# Reshaping a minibinder for a molybdopterin-dependent oxidoreductase

Our target is a molybdopterin-dependent oxidoreductase from Paracoccaceae.

Target sequence: MLRRWFLAGAMAASACRVGARSQDDLLVVTGPGGQRHRFTEDDLAGFDWHRIATHTVWTEGLRVFEGPLLRDVLAACVADTAEIGQASLAMRALNDFRIDMPARDAWEFDVILARTMDGAPMRVRDKGPLWVVYPRDDRRELQTALYDERWIWQLCEIQITA

Starting minibinder: MSEEIMKQIKDKEDILRFIEKNFDKLSPQSQEYIKKYLKKGNLDEKVIKTLIKNELERAERFGIEIEKV

Every structure and outcome here is computed, and none reflects a measured affinity.

## The binder's third and fourth helices

We begin with Q29L and E32K together. Judged against the starting design, this mutant's predicted hold on the target is looser. Both positions lie in the binder's third helix, where Gln29 hydrogen-bonds to the target's Asn95 and rests against Phe97 and Trp153, and Glu32 also touches Trp153. Leucine cannot make that hydrogen bond, and lysine reverses a charge. But the mutant has no reliable pose, and we cannot separate the two effects.

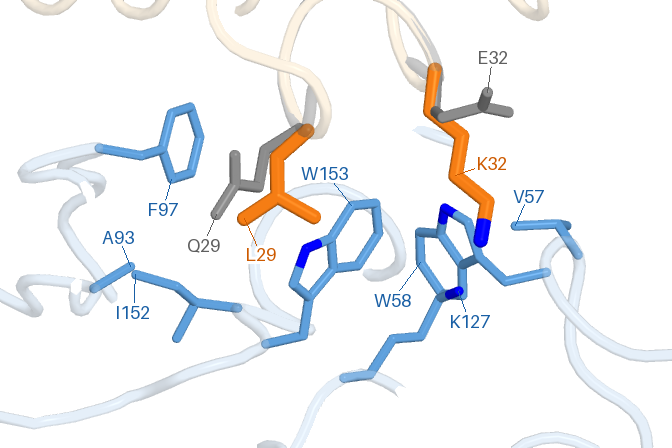
Q29L and E32K, laid onto the earlier pose near the target's Trp58, Phe97, Lys127 and Trp153, with old side chains gray, new ones orange and target residues blue. Throughout, dashed lines are the polar contacts of just the one model drawn; the text counts only contacts that most of the models share.

The next pair, P28V and R61F, likely disfavors complex formation. The binder's Pro28 only grazes the target's Asn95 and Trp153, whereas Arg61, in the fourth helix, forms a salt bridge with Asp96 and lies against the like-charged Arg98. Losing that bridge is a plausible cost, but with two substitutions and no dependable pose, it remains a guess.

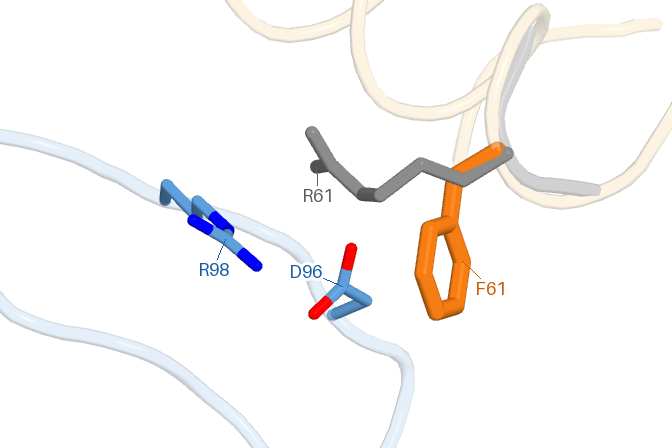
R61F, laid onto the earlier pose, beside the target's Asp96 and Arg98.

After S30A, predicted binding is tentatively unchanged. Serine and alanine alike just brush the target's Phe97, so the hydroxyl seems to contribute little. Nearby, the binder's Glu32 picks up the target's Trp58 while Ser27 lets go of Phe97. We keep the starting design.

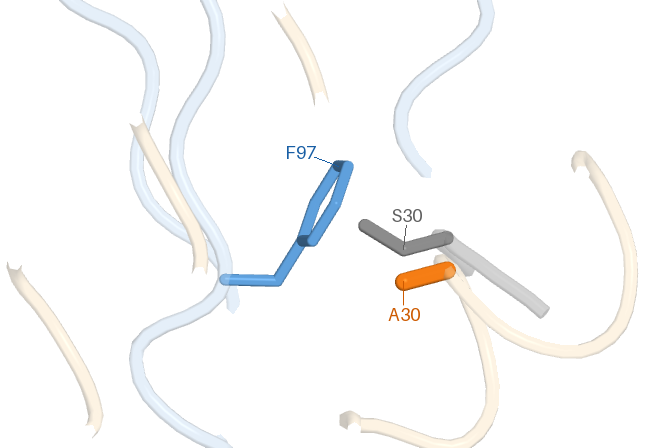
S30A beside the target's Phe97.

According to the structural model, Y37N decreases binding. The binder's Tyr37, in the third helix, lies against the target's Ala145 and Asp148 and hydrogen-bonds to the latter. Asparagine is probably too short to do both jobs, although the mutant gives us no trustworthy pose in which to check.

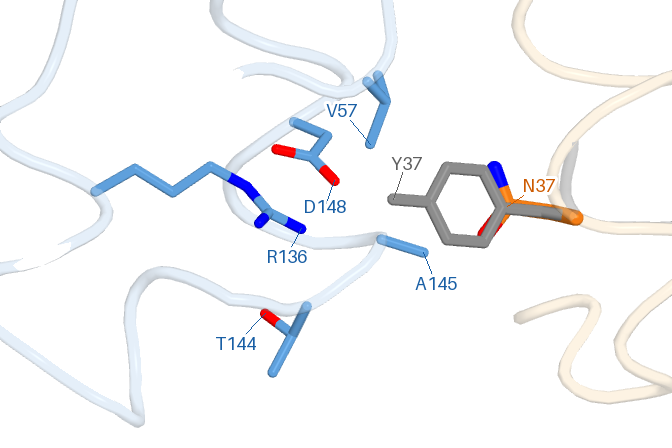
Y37N, laid onto the earlier pose, near the target's Thr144, Ala145 and Asp148.

## The target's Asp96 to Asp100 strand and its neighbors

Now take K36Y with N54K. The predicted consequence is greatly strengthened binding. In the third helix, Lys36 hardly reaches the target's Val57, while tyrosine settles against it. In the fourth, Asn54 touches the target's Arg98 and hydrogen-bonds to its backbone. Lysine gives up that bond, but stretches along Arg98 and Ile99 to form a salt bridge with Asp100. The binder's Tyr33 also gains contact with Asp148, and Tyr37 a hydrogen bond to the Ala145 backbone, as does Tyr33.

Both the nonpolar contact and the charge pair make chemical sense, so we cannot credit either substitution alone. This becomes the best design so far, and we carry both forward.

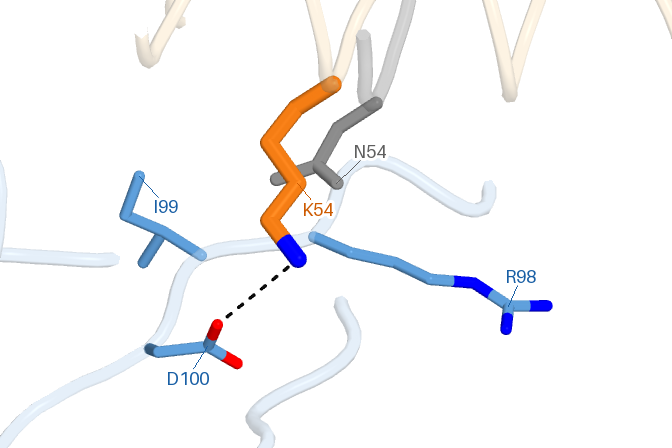
N54K beside the target's Arg98, Ile99 and Asp100.

Compared with that design, the R61K mutant has a looser modelled grip. Lysine keeps the salt bridge to the target's Asp96 and stays near the positive Arg98, but no longer packs against it. The binder's Lys54 also loses Ile99, and Glu55 loses Phe97. Charge alone appears insufficient here, and arginine's longer reach and flat tip may matter. We retain arginine.

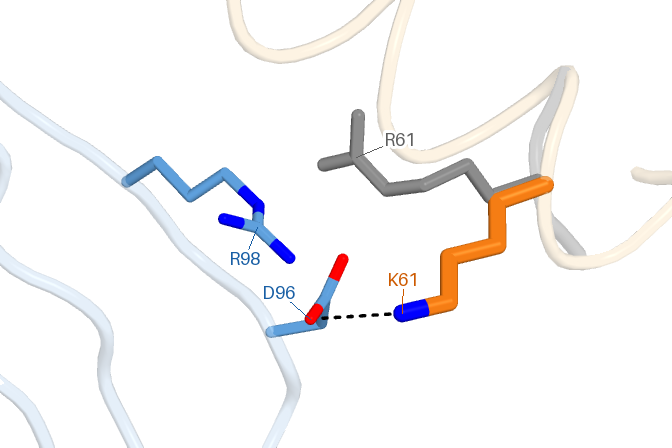
R61K beside the target's Asp96 and Arg98.

## Around the target's Glu149 and Val57

T50R likely favors complex formation. Thr50, in the binder's fourth helix, scarcely touches the target's Ile99 and Glu149. Arginine is long enough to form a salt bridge with Glu149, which presumably outweighs the loss of contact between the binder's Lys54 and Ile99. With Arg50 added, we have a new best design so far.

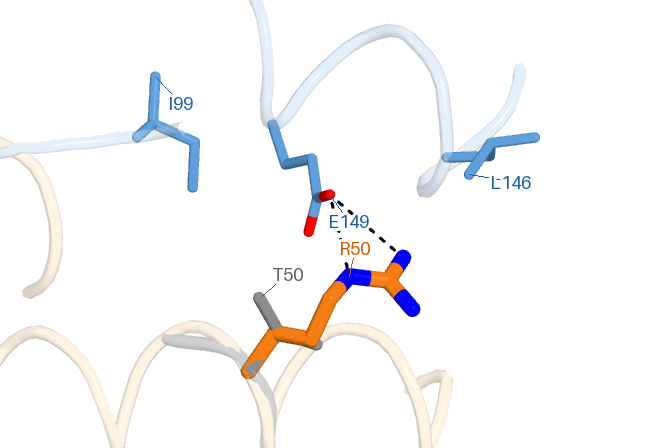
T50R among the target's Ile99, Leu146 and Glu149.

With Y33L, predicted binding is tentatively improved. Tyr33, in the binder's third helix, contacts the target's Ala145, Asp148 and Glu149, and hydrogen-bonds to the Ala145 backbone. Leucine gives up Ala145 altogether, keeps the other two and adds Val57. Elsewhere, the binder's Val47 gains Leu146, Lys54 recovers Ile99, and Arg61 hydrogen-bonds to the Asp96 backbone.

Notice that we give up a hydrogen bond and still gain. Perhaps the compact, nonpolar side chain lets both helices seat more closely. Leu33 joins the best design so far.

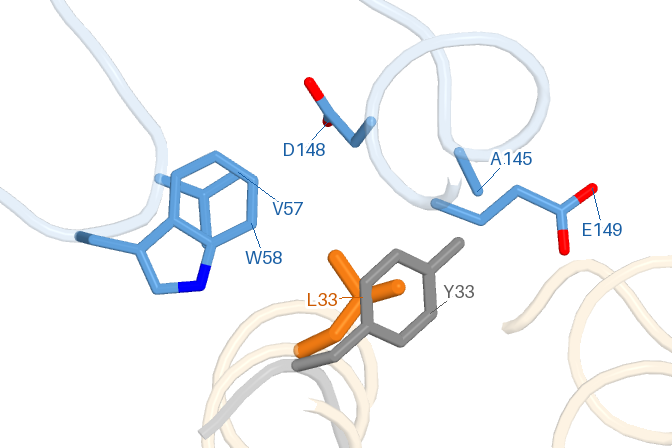
Y33L among the target's Val57, Ala145, Asp148 and Glu149.

In the model, Y36F leaves binding essentially unaffected. Either ring at this binder position lies against the target's Val57, suggesting that the hydroxyl is dispensable. With no clear gain, Tyr36 stays.

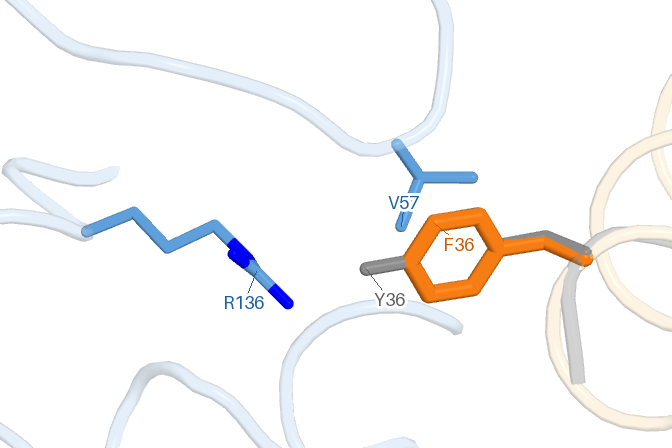
Y36F near the target's Val57 and Arg136.

Next come L33Y and L51I, and the expected result is weakened binding. Tyrosine regains its hydrogen bond to the target's Ala145 backbone but loses Val57, and the three contacts that appeared elsewhere with Leu33 disappear. In the fourth helix, Leu51 rests on the target's Phe97, whereas isoleucine only skims Glu149. The binder's Arg58 gains contact with Asp96. We have already seen tyrosine trail leucine at position 33, so we cannot tell whether Ile51 adds a cost. Both leucines stay.

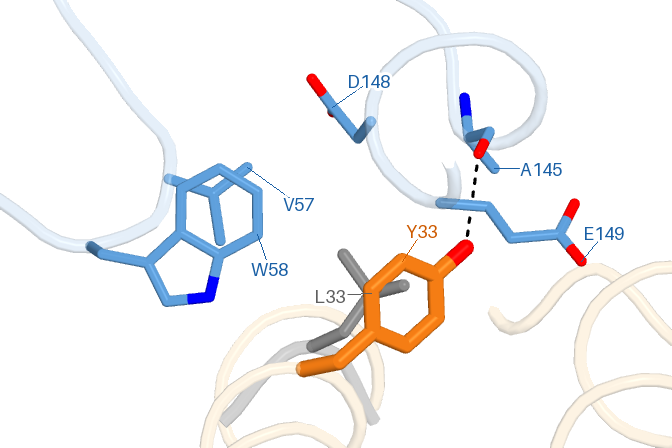
L33Y among the target's Val57, Ala145, Asp148 and Glu149.

Against the best design so far, the L33N mutant is predicted to hold the target more loosely. Asparagine hydrogen-bonds to the target's Trp58 but abandons leucine's contacts with Val57, Asp148 and Glu149. The binder's Gln29 shifts from Asn95 toward Trp151 and Ile152, Glu32 leaves Trp58, and Tyr37 loses its bond to Ala145. Taken with tyrosine, this suggests that a nonpolar fit at position 33 is worth more than a hydrogen bond.

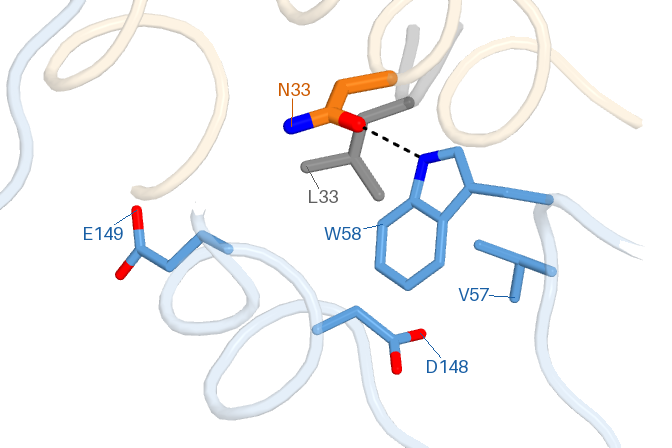
L33N among the target's Val57, Trp58, Asp148 and Glu149.

## The target's aromatic residues and adjoining charges

P28K likely makes little difference to complex formation. Where proline only grazes the target's Asn95 and Trp153, lysine lies against Trp153. Meanwhile, the binder's Gln29 trades Asn95 and Phe97 for Trp58 and the Trp151 backbone, and Leu33 loses Asp148. The gains and losses may simply cancel, and we keep proline.

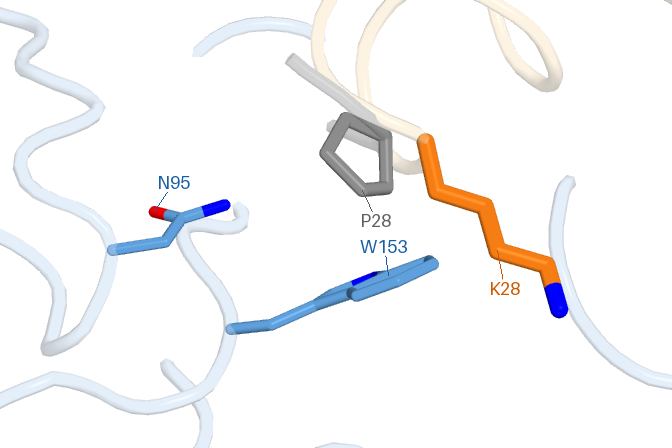
P28K near the target's Asn95 and Trp153.

After K54P, predicted binding is tentatively reduced, and by a large margin. Proline cannot form Lys54's salt bridge with the target's Asp100, and it hardly reaches Arg98 or Ile99. The binder's Arg61 loses its hydrogen bond to the Asp96 backbone too. Proline also lacks the amide hydrogen that a helix relies on, so the drop may reflect a disturbed fourth helix as well as missing contacts.

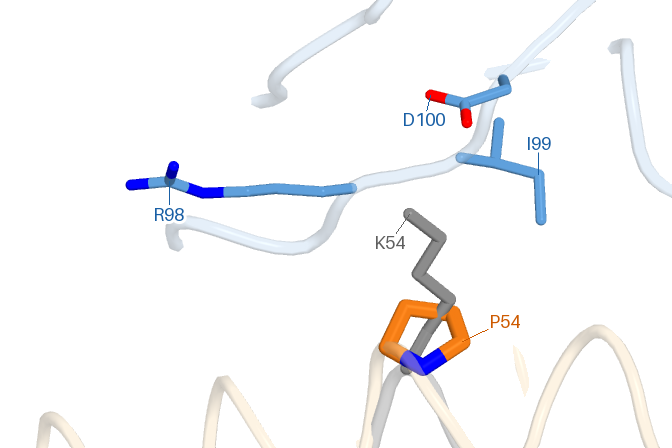
K54P beside the target's Arg98, Ile99 and Asp100.

The structural model has S30I leaving binding about where it is. Isoleucine makes real contact with the target's Phe97, which serine only brushes. But the binder's Ser27 and Gln29 both lose that ring, and Gln29 turns from Asn95 to Trp58 and the Trp151 backbone. We seem to be exchanging contacts without a net gain, so serine remains.

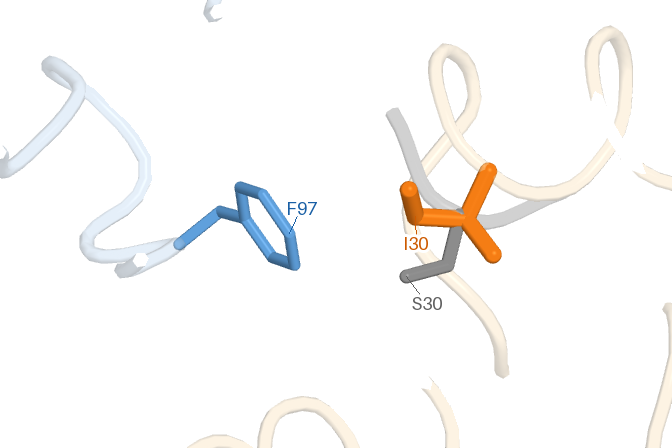
S30I beside the target's Phe97.

For E32D with E55Q, the computed consequence is weaker binding. In the best design so far, the binder's Glu32 touches the target's Trp58 and Trp153 and forms a salt bridge with Lys127. Aspartate, one carbon shorter, keeps only Trp58. At position 55, in the fourth helix, glutamate and glutamine both barely reach Phe97. The binder's Lys54 also slips off Arg98 and Ile99, and Arg61 loses its backbone bond to Asp96. The shortened acid is the likelier cause, though this pair cannot prove it. We keep neither substitution.

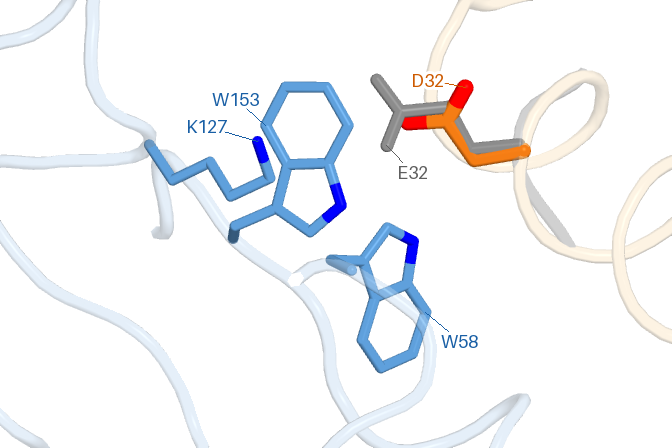
E32D near the target's Trp58, Lys127 and Trp153.

Set against the best design so far, the S30F mutant's predicted hold is neither firmer nor looser. Despite its size, phenylalanine does no more than serine to engage the target's Phe97. The binder's Leu51 gains Glu149 and Arg58 gains Asp96, while Lys54 loses Arg98 and Ile99. Position 30 appears tolerant, and we leave it as serine.

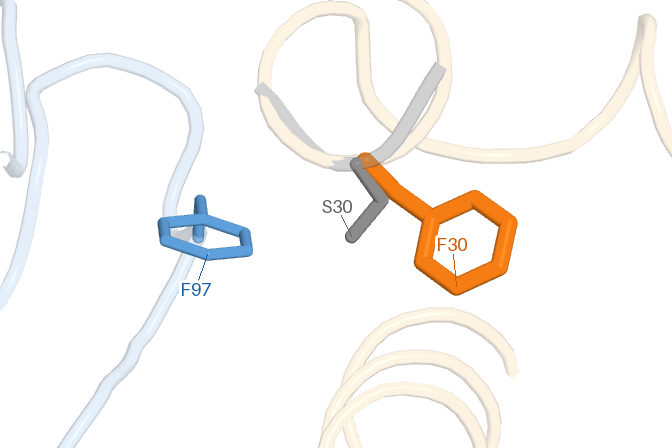
S30F beside the target's Phe97.

## What the target asks of a binder

The best design overall carries Y33L, K36Y, T50R and N54K. It has a confidently modelled interface and is predicted to bind far better than the starting design.

Final sequence: MSEEIMKQIKDKEDILRFIEKNFDKLSPQSQELIKYYLKKGNLDEKVIKRLIKKELERAERFGIEIEKV

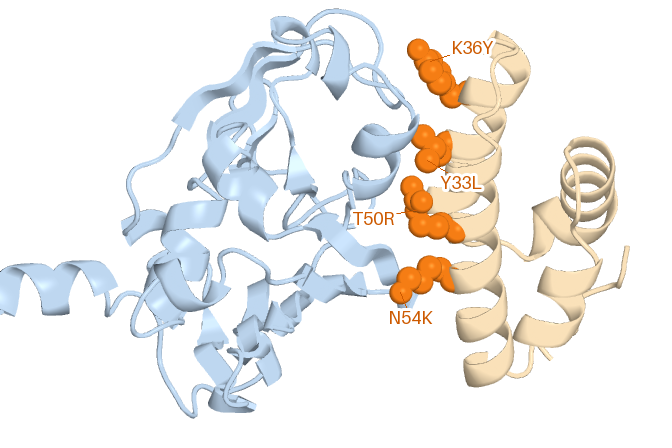
The whole final complex, with the target pale blue, the binder pale orange and side chains that differ from the start as orange spheres.

On the binder's fourth helix, the predictions favor long, positive side chains facing the target's acids: Arg50 to Glu149, Lys54 to Asp100, and Arg61 to Asp96, where even lysine falls short. On the third helix, they favor leucine at 33 and an aromatic ring at 36, both against the target's Val57, with Tyr37 reaching Ala145 and Asp148. The gains at 36 and 54 are seen only together.

The evidence is less direct for keeping the binder's Gln29 against the target's Asn95 and Trp153, Glu32 within reach of Lys127, and Leu51 on Phe97, since these change only in pairs. Position 30 accepts small and large side chains without predicted benefit, and position 28 tolerates lysine. The predictions argue against tyrosine or asparagine at 33, asparagine at 37 and, most strongly, proline at 54.